Minibinder variants against an ArsR family regulator

The target was an ArsR family transcriptional regulator from Peptoniphilus.

Target sequence: MDLEKIKEEVDKFTRDEKVLNHLSGIFKVLADPTRLRIIYTLSMGELCVTDISETLEMTQSSISHQLAILKSRDLIKVRKVGRKSYYSLDDDHVLSLFEGGYEHASHKH

Starting minibinder sequence: PPGPPTVKERVLATLEARRQSILRQLAENAAAAERDRGSARLHRAHLEREEALEIALAAVEVTQDAIEEIDESDEAHILRVFRDYLAL

Predicted structure:
């Protein structure tokens, strides 16, 4: 691929400001060890706030705050059953992002 | 006839009013972004505002979910969760 084609593709990517900002926001949210622990926990199944709180030994208020941040970037989804809300990863792309980073970190340390 | 609203009902109603206010602001911001499509500066400002509003919306919704799970008789717990939300 020649340089002019590369410049064209980069310009198209850069001009899509909504996607670029959303993509940046996803990585900013993932750049937090607590949120990575939550993502890992939810990769193994659905959990309510109480179960996540017990698993990670954090208060429900702290977990709720972190879940709100993750939800704001569409990284997690919620399924309501009666009064319970069950959180899970939004889709397989979120899992793939985590797994790629984890594998890279494991080989480069 | 229904009795006076519980603490749980009052807190959830307050959160729902905030949720609706945020949704209105998102709609207003989307309309403004469409009107300002020709200005890179204004368009970027609308994207930043959209981001902030979506974070605020998610915070209300997760707080509503957490409070829904708490028995209405546990007023101290409900108020603690609500207070923690307000401190954000």
């Amino acid at each position: 691929m020649d340089l002019e084609k590369i410049k064209e593709e980069v310009d198209k990517f850069t001009r899509d400001e909504k996607v670029l900002n959303h993509l940046s926001g996803i990585f900013k949210v993932l750049a937090d060890p607590t949120r990575l622990r939550i993502i890992y926990t939810l990769s193994m199944g659905e959990l309510c706030v109480t179960d996540i709180s017990e698993t990670l030994e954090m208060t429900q208020s702290s977990i709720s705050h972190q879940l709100a941040i993750l939800k704001s970037r569409d990284l997690i989804k919620v399924r309501k059953v009666g009064r319970k809300s069950y959180y899970s990863l939004d889709d397989d792309h979120v899992l793939s992002l985590f797994e790629g980073g984890y594998e890279h970190a494991s080989h480069k340390h | 006839p229904p009795g006076p609203p519980t603490v749980k009902e009052r807190v959830l109603a307050t959160l729902e009013a905030r949720r609706q206010s945020i949704l209105r602001q998102l709609a207003e911001n989307a309309a403004a972004a469409e009107r300002d499509r020709g200005s890179a500066r204004l368009h970027r400002a609308h994207l930043e505002r959209e981001e902030a509003l979506e974070i605020a919306l998610a915070a209300v919704e997760v707080t509503q979910d957490a409070i829904e799970e708490i028995d209405e008789s546990d007023e101290a717990h409900i108020l603690r969760v609500f207070r923690d939300y307000l401190a954000l």

All structures were modelled rather than measured, and computation alone judged whether a mutation strengthened, weakened or preserved binding.

Round 1 tested D65Q/I70D. Binder D65, on helix 2, formed a salt bridge with target K80, hydrogen-bonded to Y87 and lay against S85, while binder loop residue I70 made a backbone hydrogen bond to target R83. The variant's estimated affinity was lower than that of the start, which remained the working design. It could not be placed reliably on the target. Losing the charge pair with K80 was a plausible cause, though neither mutation was isolated.

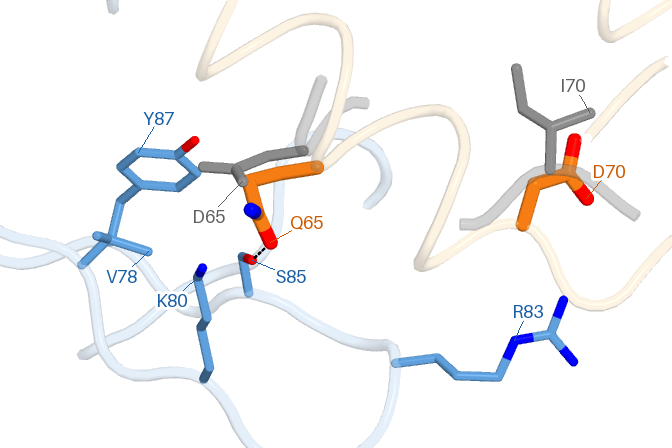
D65Q/I70D, with old side chains in gray, new ones in orange and target V78, K80, R83, S85 and Y87 in blue. Dashes in these pictures mark polar contacts in a single prediction; some don't hold up in repeat predictions, and the text doesn't count them.

Round 2 introduced I55H on helix 2, where the isoleucine rested against target S72. Predicted binding was stronger than the working design's, and the mutation was kept. Histidine touched target I69 as well as S72, suggesting that its longer reach covered more of this target helix.

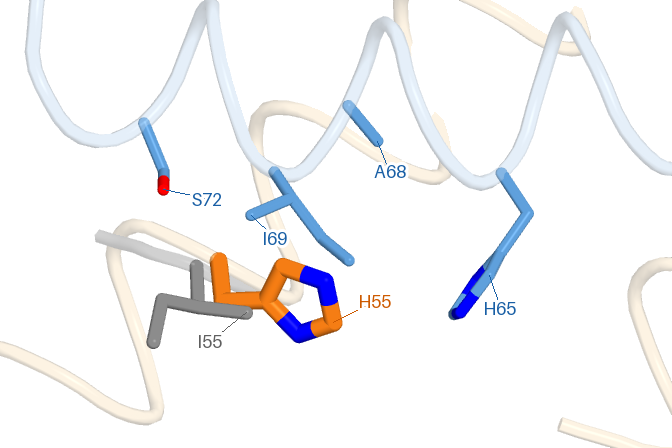
I55H beside target H65, A68, I69 and S72.

Round 3 replaced that histidine, in contact with target I69 and S72, through H55L. Computed binding went up, and L55 entered the working design. Leucine touched the same residues, so the gain probably reflected a nonpolar side chain suiting target I69 better than a polar ring did.

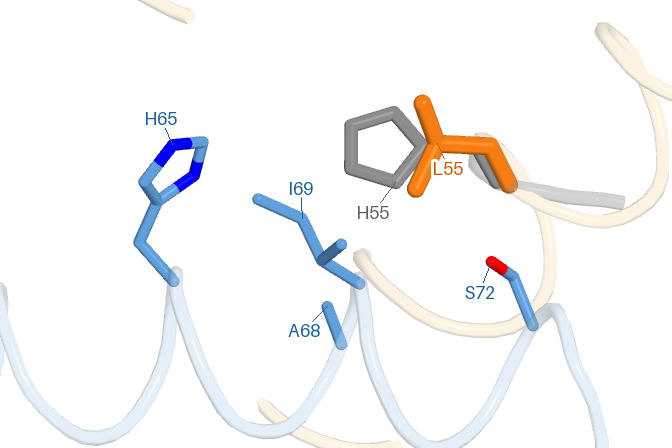
H55L with target H65, A68, I69 and S72.

Round 4 combined E69R/R80V. Binder E69, on helix 2, lay against target K84 and hydrogen-bonded to the S85 backbone; binder R80, on helix 3, had no consistent target contact. Bearing both mutations, the binder was predicted to bind far less strongly, and the pair was dropped. No dependable bound structure emerged. Arginine at 69 may have lost the hydrogen bond and repelled target K84, but R80V could also have contributed.

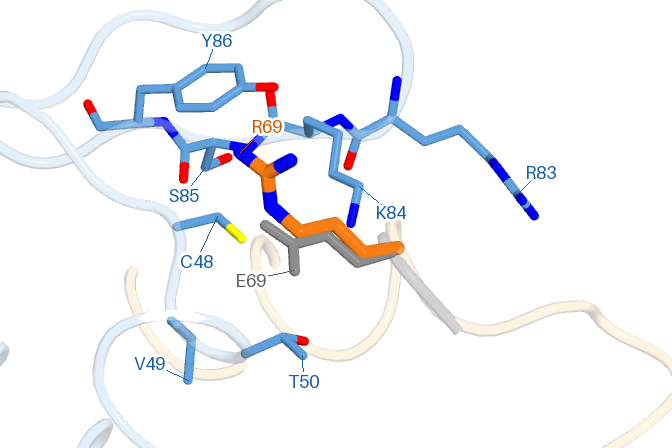
E69R laid onto the earlier design's pose, near target C48, T50, R83, K84 and S85.

Round 5 assessed A66V on helix 2, where alanine only grazed target S64. The variant was predicted to outperform the working design and replaced it. Valine packed against target V49 and Q60, probably filling space that alanine left open. Binder L55 also gained contact with target A68, although binder L47 lost its packing against target E17 and K18, and binder D84 its hydrogen bond to target S61.

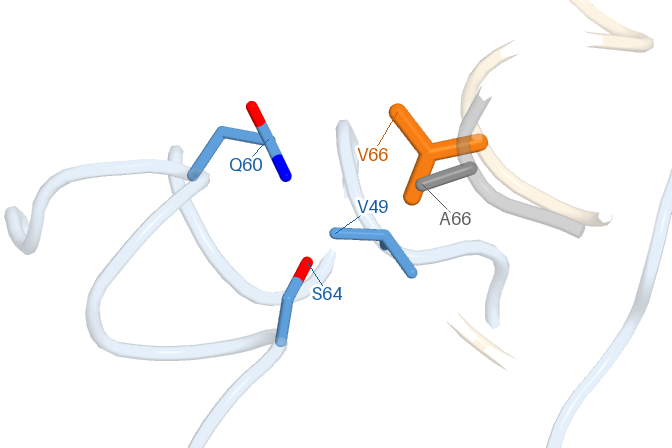
A66V beside target V49, Q60 and S64.

Round 6 tried L55G, removing the side chain that lay across target A68, I69 and S72. Affinity was estimated to be lower than the working design's, so leucine stayed. Glycine scarcely reached S72, and binder E51 and V66 lost some packing, though binder L47 and D84 recovered contacts. Reduced nonpolar coverage and glycine's tendency to loosen helices were both likely costs.

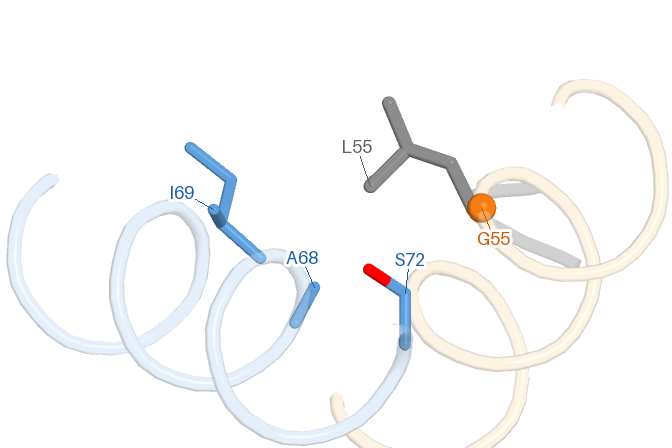
L55G facing target A68, I69 and S72.

Round 7 made D65Y, replacing the aspartate that paired with target K80 and hydrogen-bonded to S85 and Y87. Against the working design, modelled binding was weaker, and D65 was retained. Tyrosine lay against target V78, K80 and S85 without those polar bonds, and binder V62 lost contact with target L67 and Y87. The ring's packing and a new salt bridge from binder E68 to target K80 apparently could not compensate.

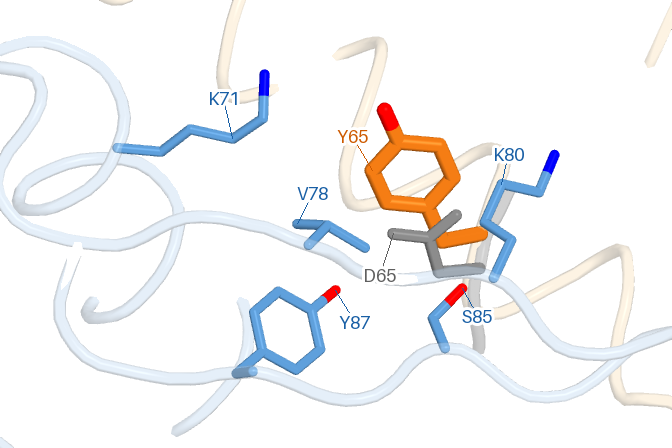
D65Y among target K71, V78, K80, S85 and Y87.

Round 8 reversed a charge on helix 2 with E51R. The glutamate had packed against target R73 and formed a salt bridge with it. Predicted binding stayed about level, and the mutation was not adopted. Arginine still lay against R73 despite their like charges, suggesting that this salt bridge contributed little overall.

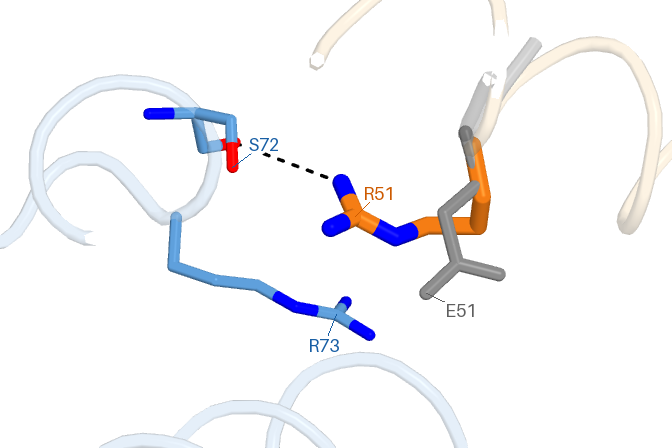
E51R near target S72 and R73.

Round 9 tested E51D/H77K, shortening the partner of target R73 and replacing a helix 3 histidine that had no lasting target contact. With these mutations, the binder was expected to bind about as strongly as before, and neither was kept. D51 preserved the salt bridge and added a hydrogen bond to target N21, K77 brushed target Q60, and binder L47 regained target E17. The added contacts brought no evident benefit.

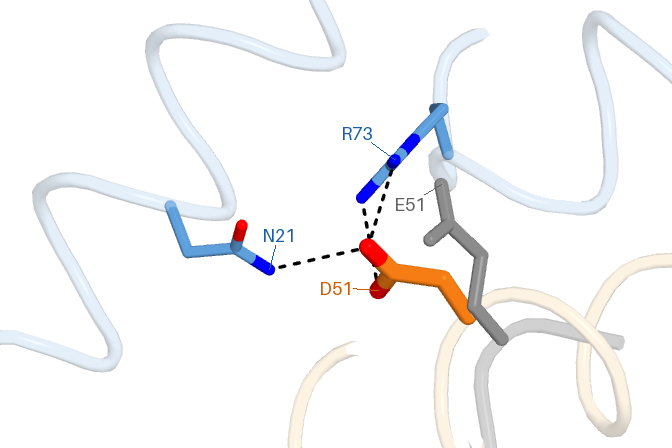
E51D with target N21 and R73.

Round 10 assessed D65Q/L88R. Binder D65 bonded to target K80, S85 and Y87, while the binder's last residue, L88, only skimmed target H65. The variant was predicted to underperform the working design and was set aside. Q65 touched target V78 and S85 and kept the Y87 hydrogen bond, but lost the K80 salt bridge and S85 hydrogen bond. R88 hydrogen-bonded to target S61 and H65. Every replacement of D65 had accompanied a predicted decline, making it the likelier cause, although D65Q was never tested alone.

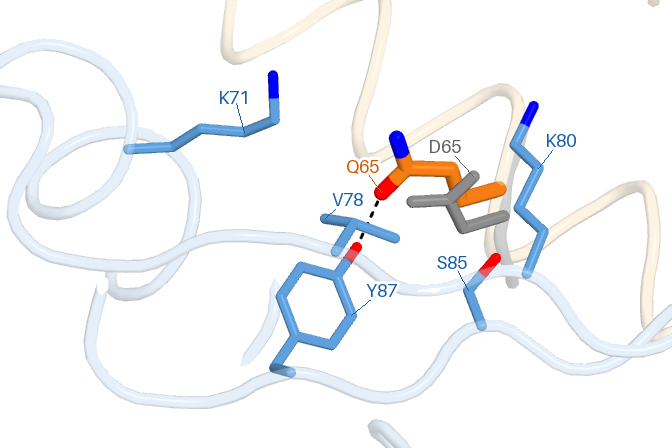
D65Q among target K71, V78, K80, S85 and Y87.

Round 11 introduced E61Y on helix 2, where glutamate formed a salt bridge with target K71. Estimated affinity was far lower than that of the working design, which kept E61. The variant's placement was too uncertain for contacts to be read. Losing the charge pair, introducing a bulky ring, or both could have been responsible.

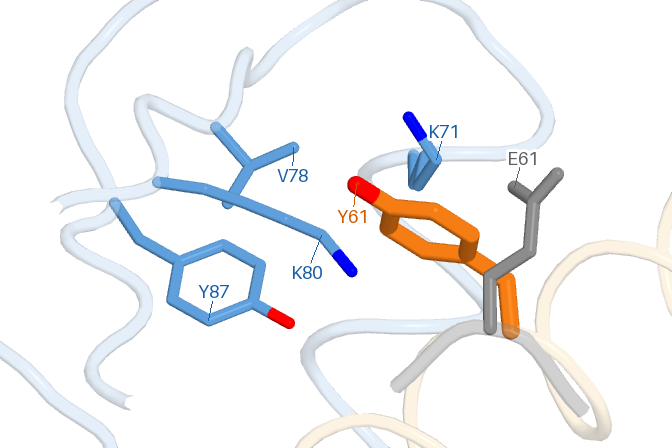
E61Y beside target K71, V78, K80 and Y87.

Round 12 combined H43R/L88Q. Binder H43, on helix 2, had no regular target partner, and L88 made only glancing contact with target H65. Predicted binding was stronger than the working design's, and both mutations were carried forward. R43 packed against target E17 and formed a salt bridge with it, while binder L47 regained target E17 and K18. Q88 still only skimmed H65. The contacts pointed toward the new charge pair, but the two mutations' effects were not separated.

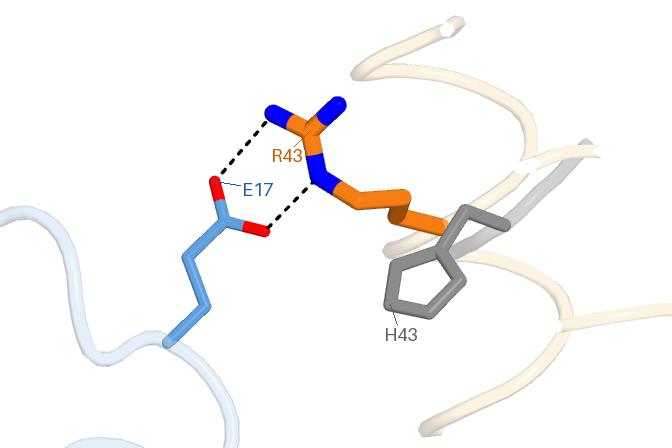
H43R near target E17.

Round 13 tried A59R on helix 2, where alanine lightly touched target A68. Computed binding was essentially flat, and A59 stayed. Arginine packed against A68, and binder D65 gained packing against target Y87. The long side chain seemed to be accommodated, but it found no acidic partner.

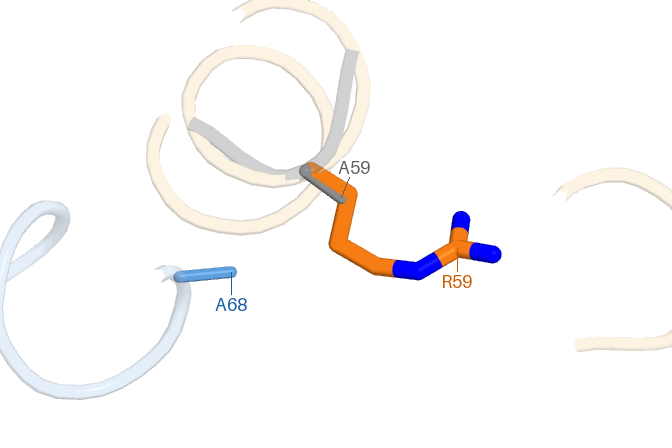
A59R beside target A68.

Round 14 made E69D, shortening the glutamate that lay against target K84 and hydrogen-bonded to the S85 backbone. Bearing aspartate, the binder had roughly unchanged predicted binding strength, and E69 was retained. D69 lost the backbone bond but stayed against K84 and formed a salt bridge with it, possibly an even trade.

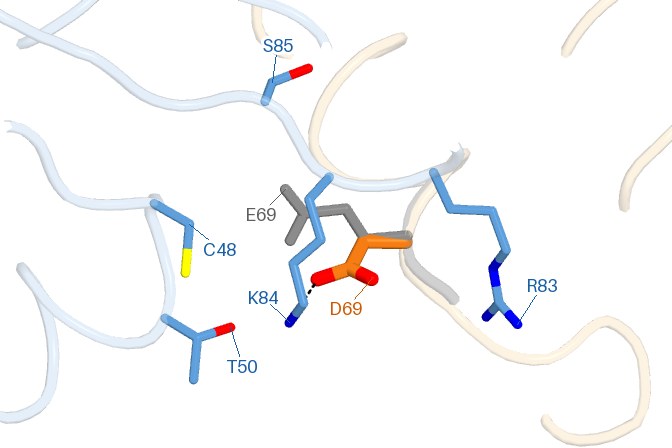
E69D near target C48, T50, R83, K84 and S85.

Round 15 assessed R43P/L55V. Binder R43 paired with target E17, and L55 covered target A68, I69 and S72. The variant was predicted to fall short of the working design and was discarded. P43 made no sustained target contact, V55 reached only S72, and binder L47 lost target E17. The missing salt bridge, proline's disturbance of the helix and the reduced packing could each have mattered.

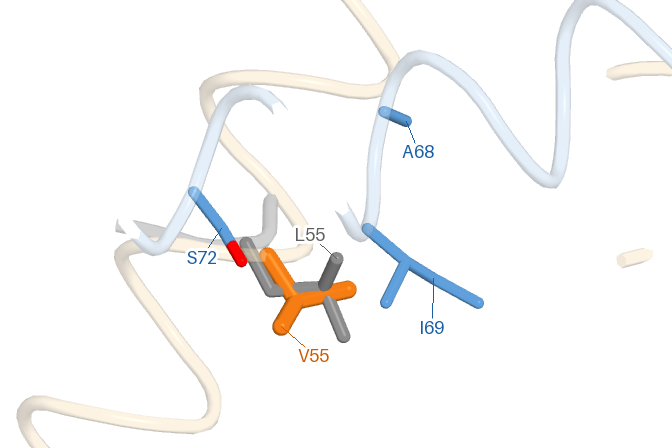
L55V facing target A68, I69 and S72.

Round 16 tested L55V alone, again replacing the leucine that spanned target A68, I69 and S72. Estimated affinity was lower than the working design's, so L55 remained. Valine retained only S72, and binder L47 lost target E17 and K18. L55V was thus unfavorable even without the proline. Like the original isoleucine, valine branches close to the backbone and apparently could not reach target I69 as histidine and leucine did.

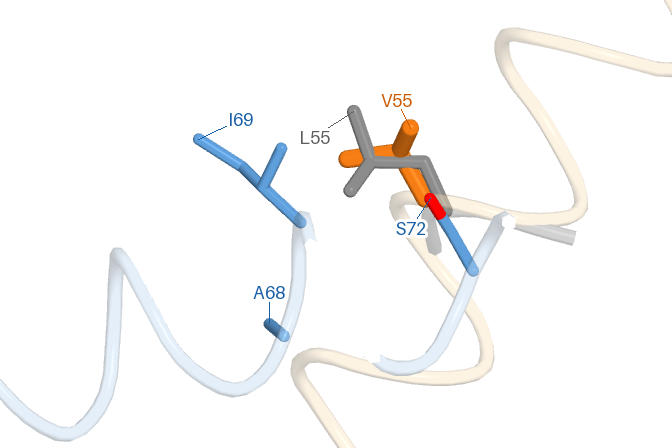
L55V alone, with target A68, I69 and S72.

Round 17 introduced D71E in the loop after helix 2, where aspartate just reached target R83. Modelled binding was about equivalent to the working design's, and the mutation was left out. The longer glutamate formed a salt bridge with R83, perhaps too mobile between two loops to add much.

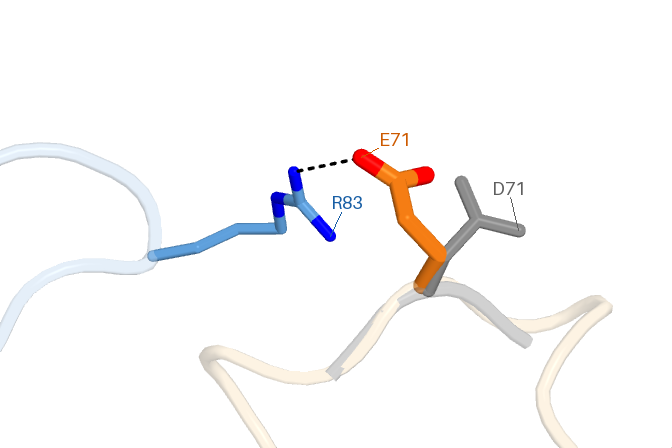
D71E near target R83.

Round 18 made V62F on helix 2, where valine sat among target S64, L67, A68 and Y87. Predicted binding fell sharply, and V62 was kept. Modelling gave no trustworthy arrangement of the complex. The likeliest explanation was that a space suited to valine could not hold a phenyl ring.

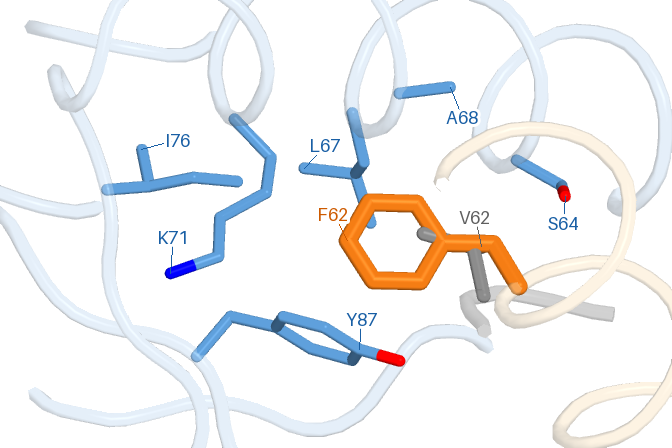
V62F among target S64, L67, A68, K71, I76 and Y87.

Round 19 tried L47V on helix 2, where leucine lay against target E17 and K18. With valine there, the binder was expected to bind with much the same strength, and the working design was unchanged. V47 touched target N21 instead, and binder E50 lost its salt bridge with target K18, suggesting that this patch tolerated rearrangement.

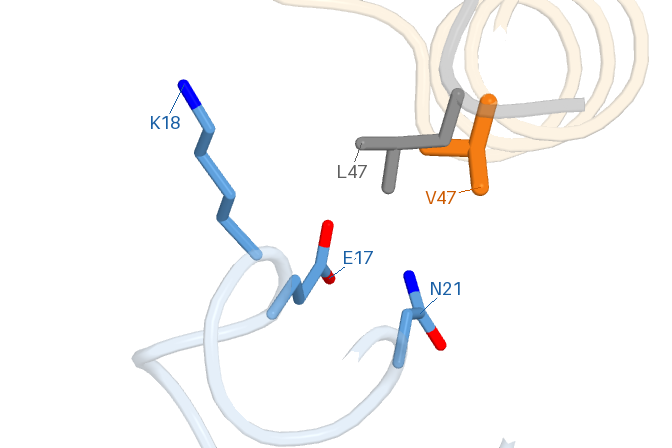
L47V beside target E17, K18 and N21.

The best design carried H43R/I55L/A66V/L88Q relative to the start. It was predicted to bind far better than the starting design, with a confidently modelled interface.

Final sequence: PPGPPTVKERVLATLEARRQSILRQLAENAAAAERDRGSARLRRAHLEREEALELALAAVEVTQDVIEEIDESDEAHILRVFRDYLAQ

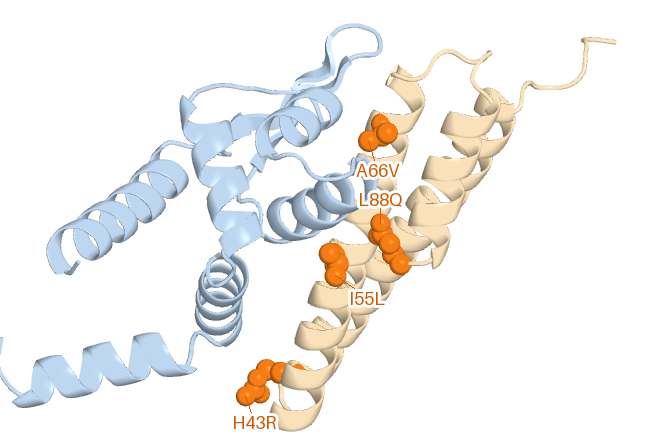
The final complex, with the target in pale blue, the binder in pale orange and side chains that differ from the start as orange spheres.

The predictions favored an interface carried by binder helix 2, with nonpolar side chains sized to their sites: leucine at 55 across target A68, I69 and S72, valine at 62 among target S64, L67, A68 and Y87, and valine at 66 against target V49 and Q60. Around these they favored acidic residues, with glutamate at 61 for target K71, aspartate at 65 for target K80, S85 and Y87, and either acid at 69 beside target K84. Arginine at 43, facing target E17, appeared useful, though its gain was seen only together with L88Q.

Binder positions 47, 51, 59 and 71 tolerated the mutations tried, and extra contacts there did not improve predicted binding. The predictions disfavored aromatic replacements at 61, 62 and 65, and glycine or side chains branched near the backbone at 55. Arginine at 69 and proline at 43 also warranted caution, although each was tested only as part of a pair.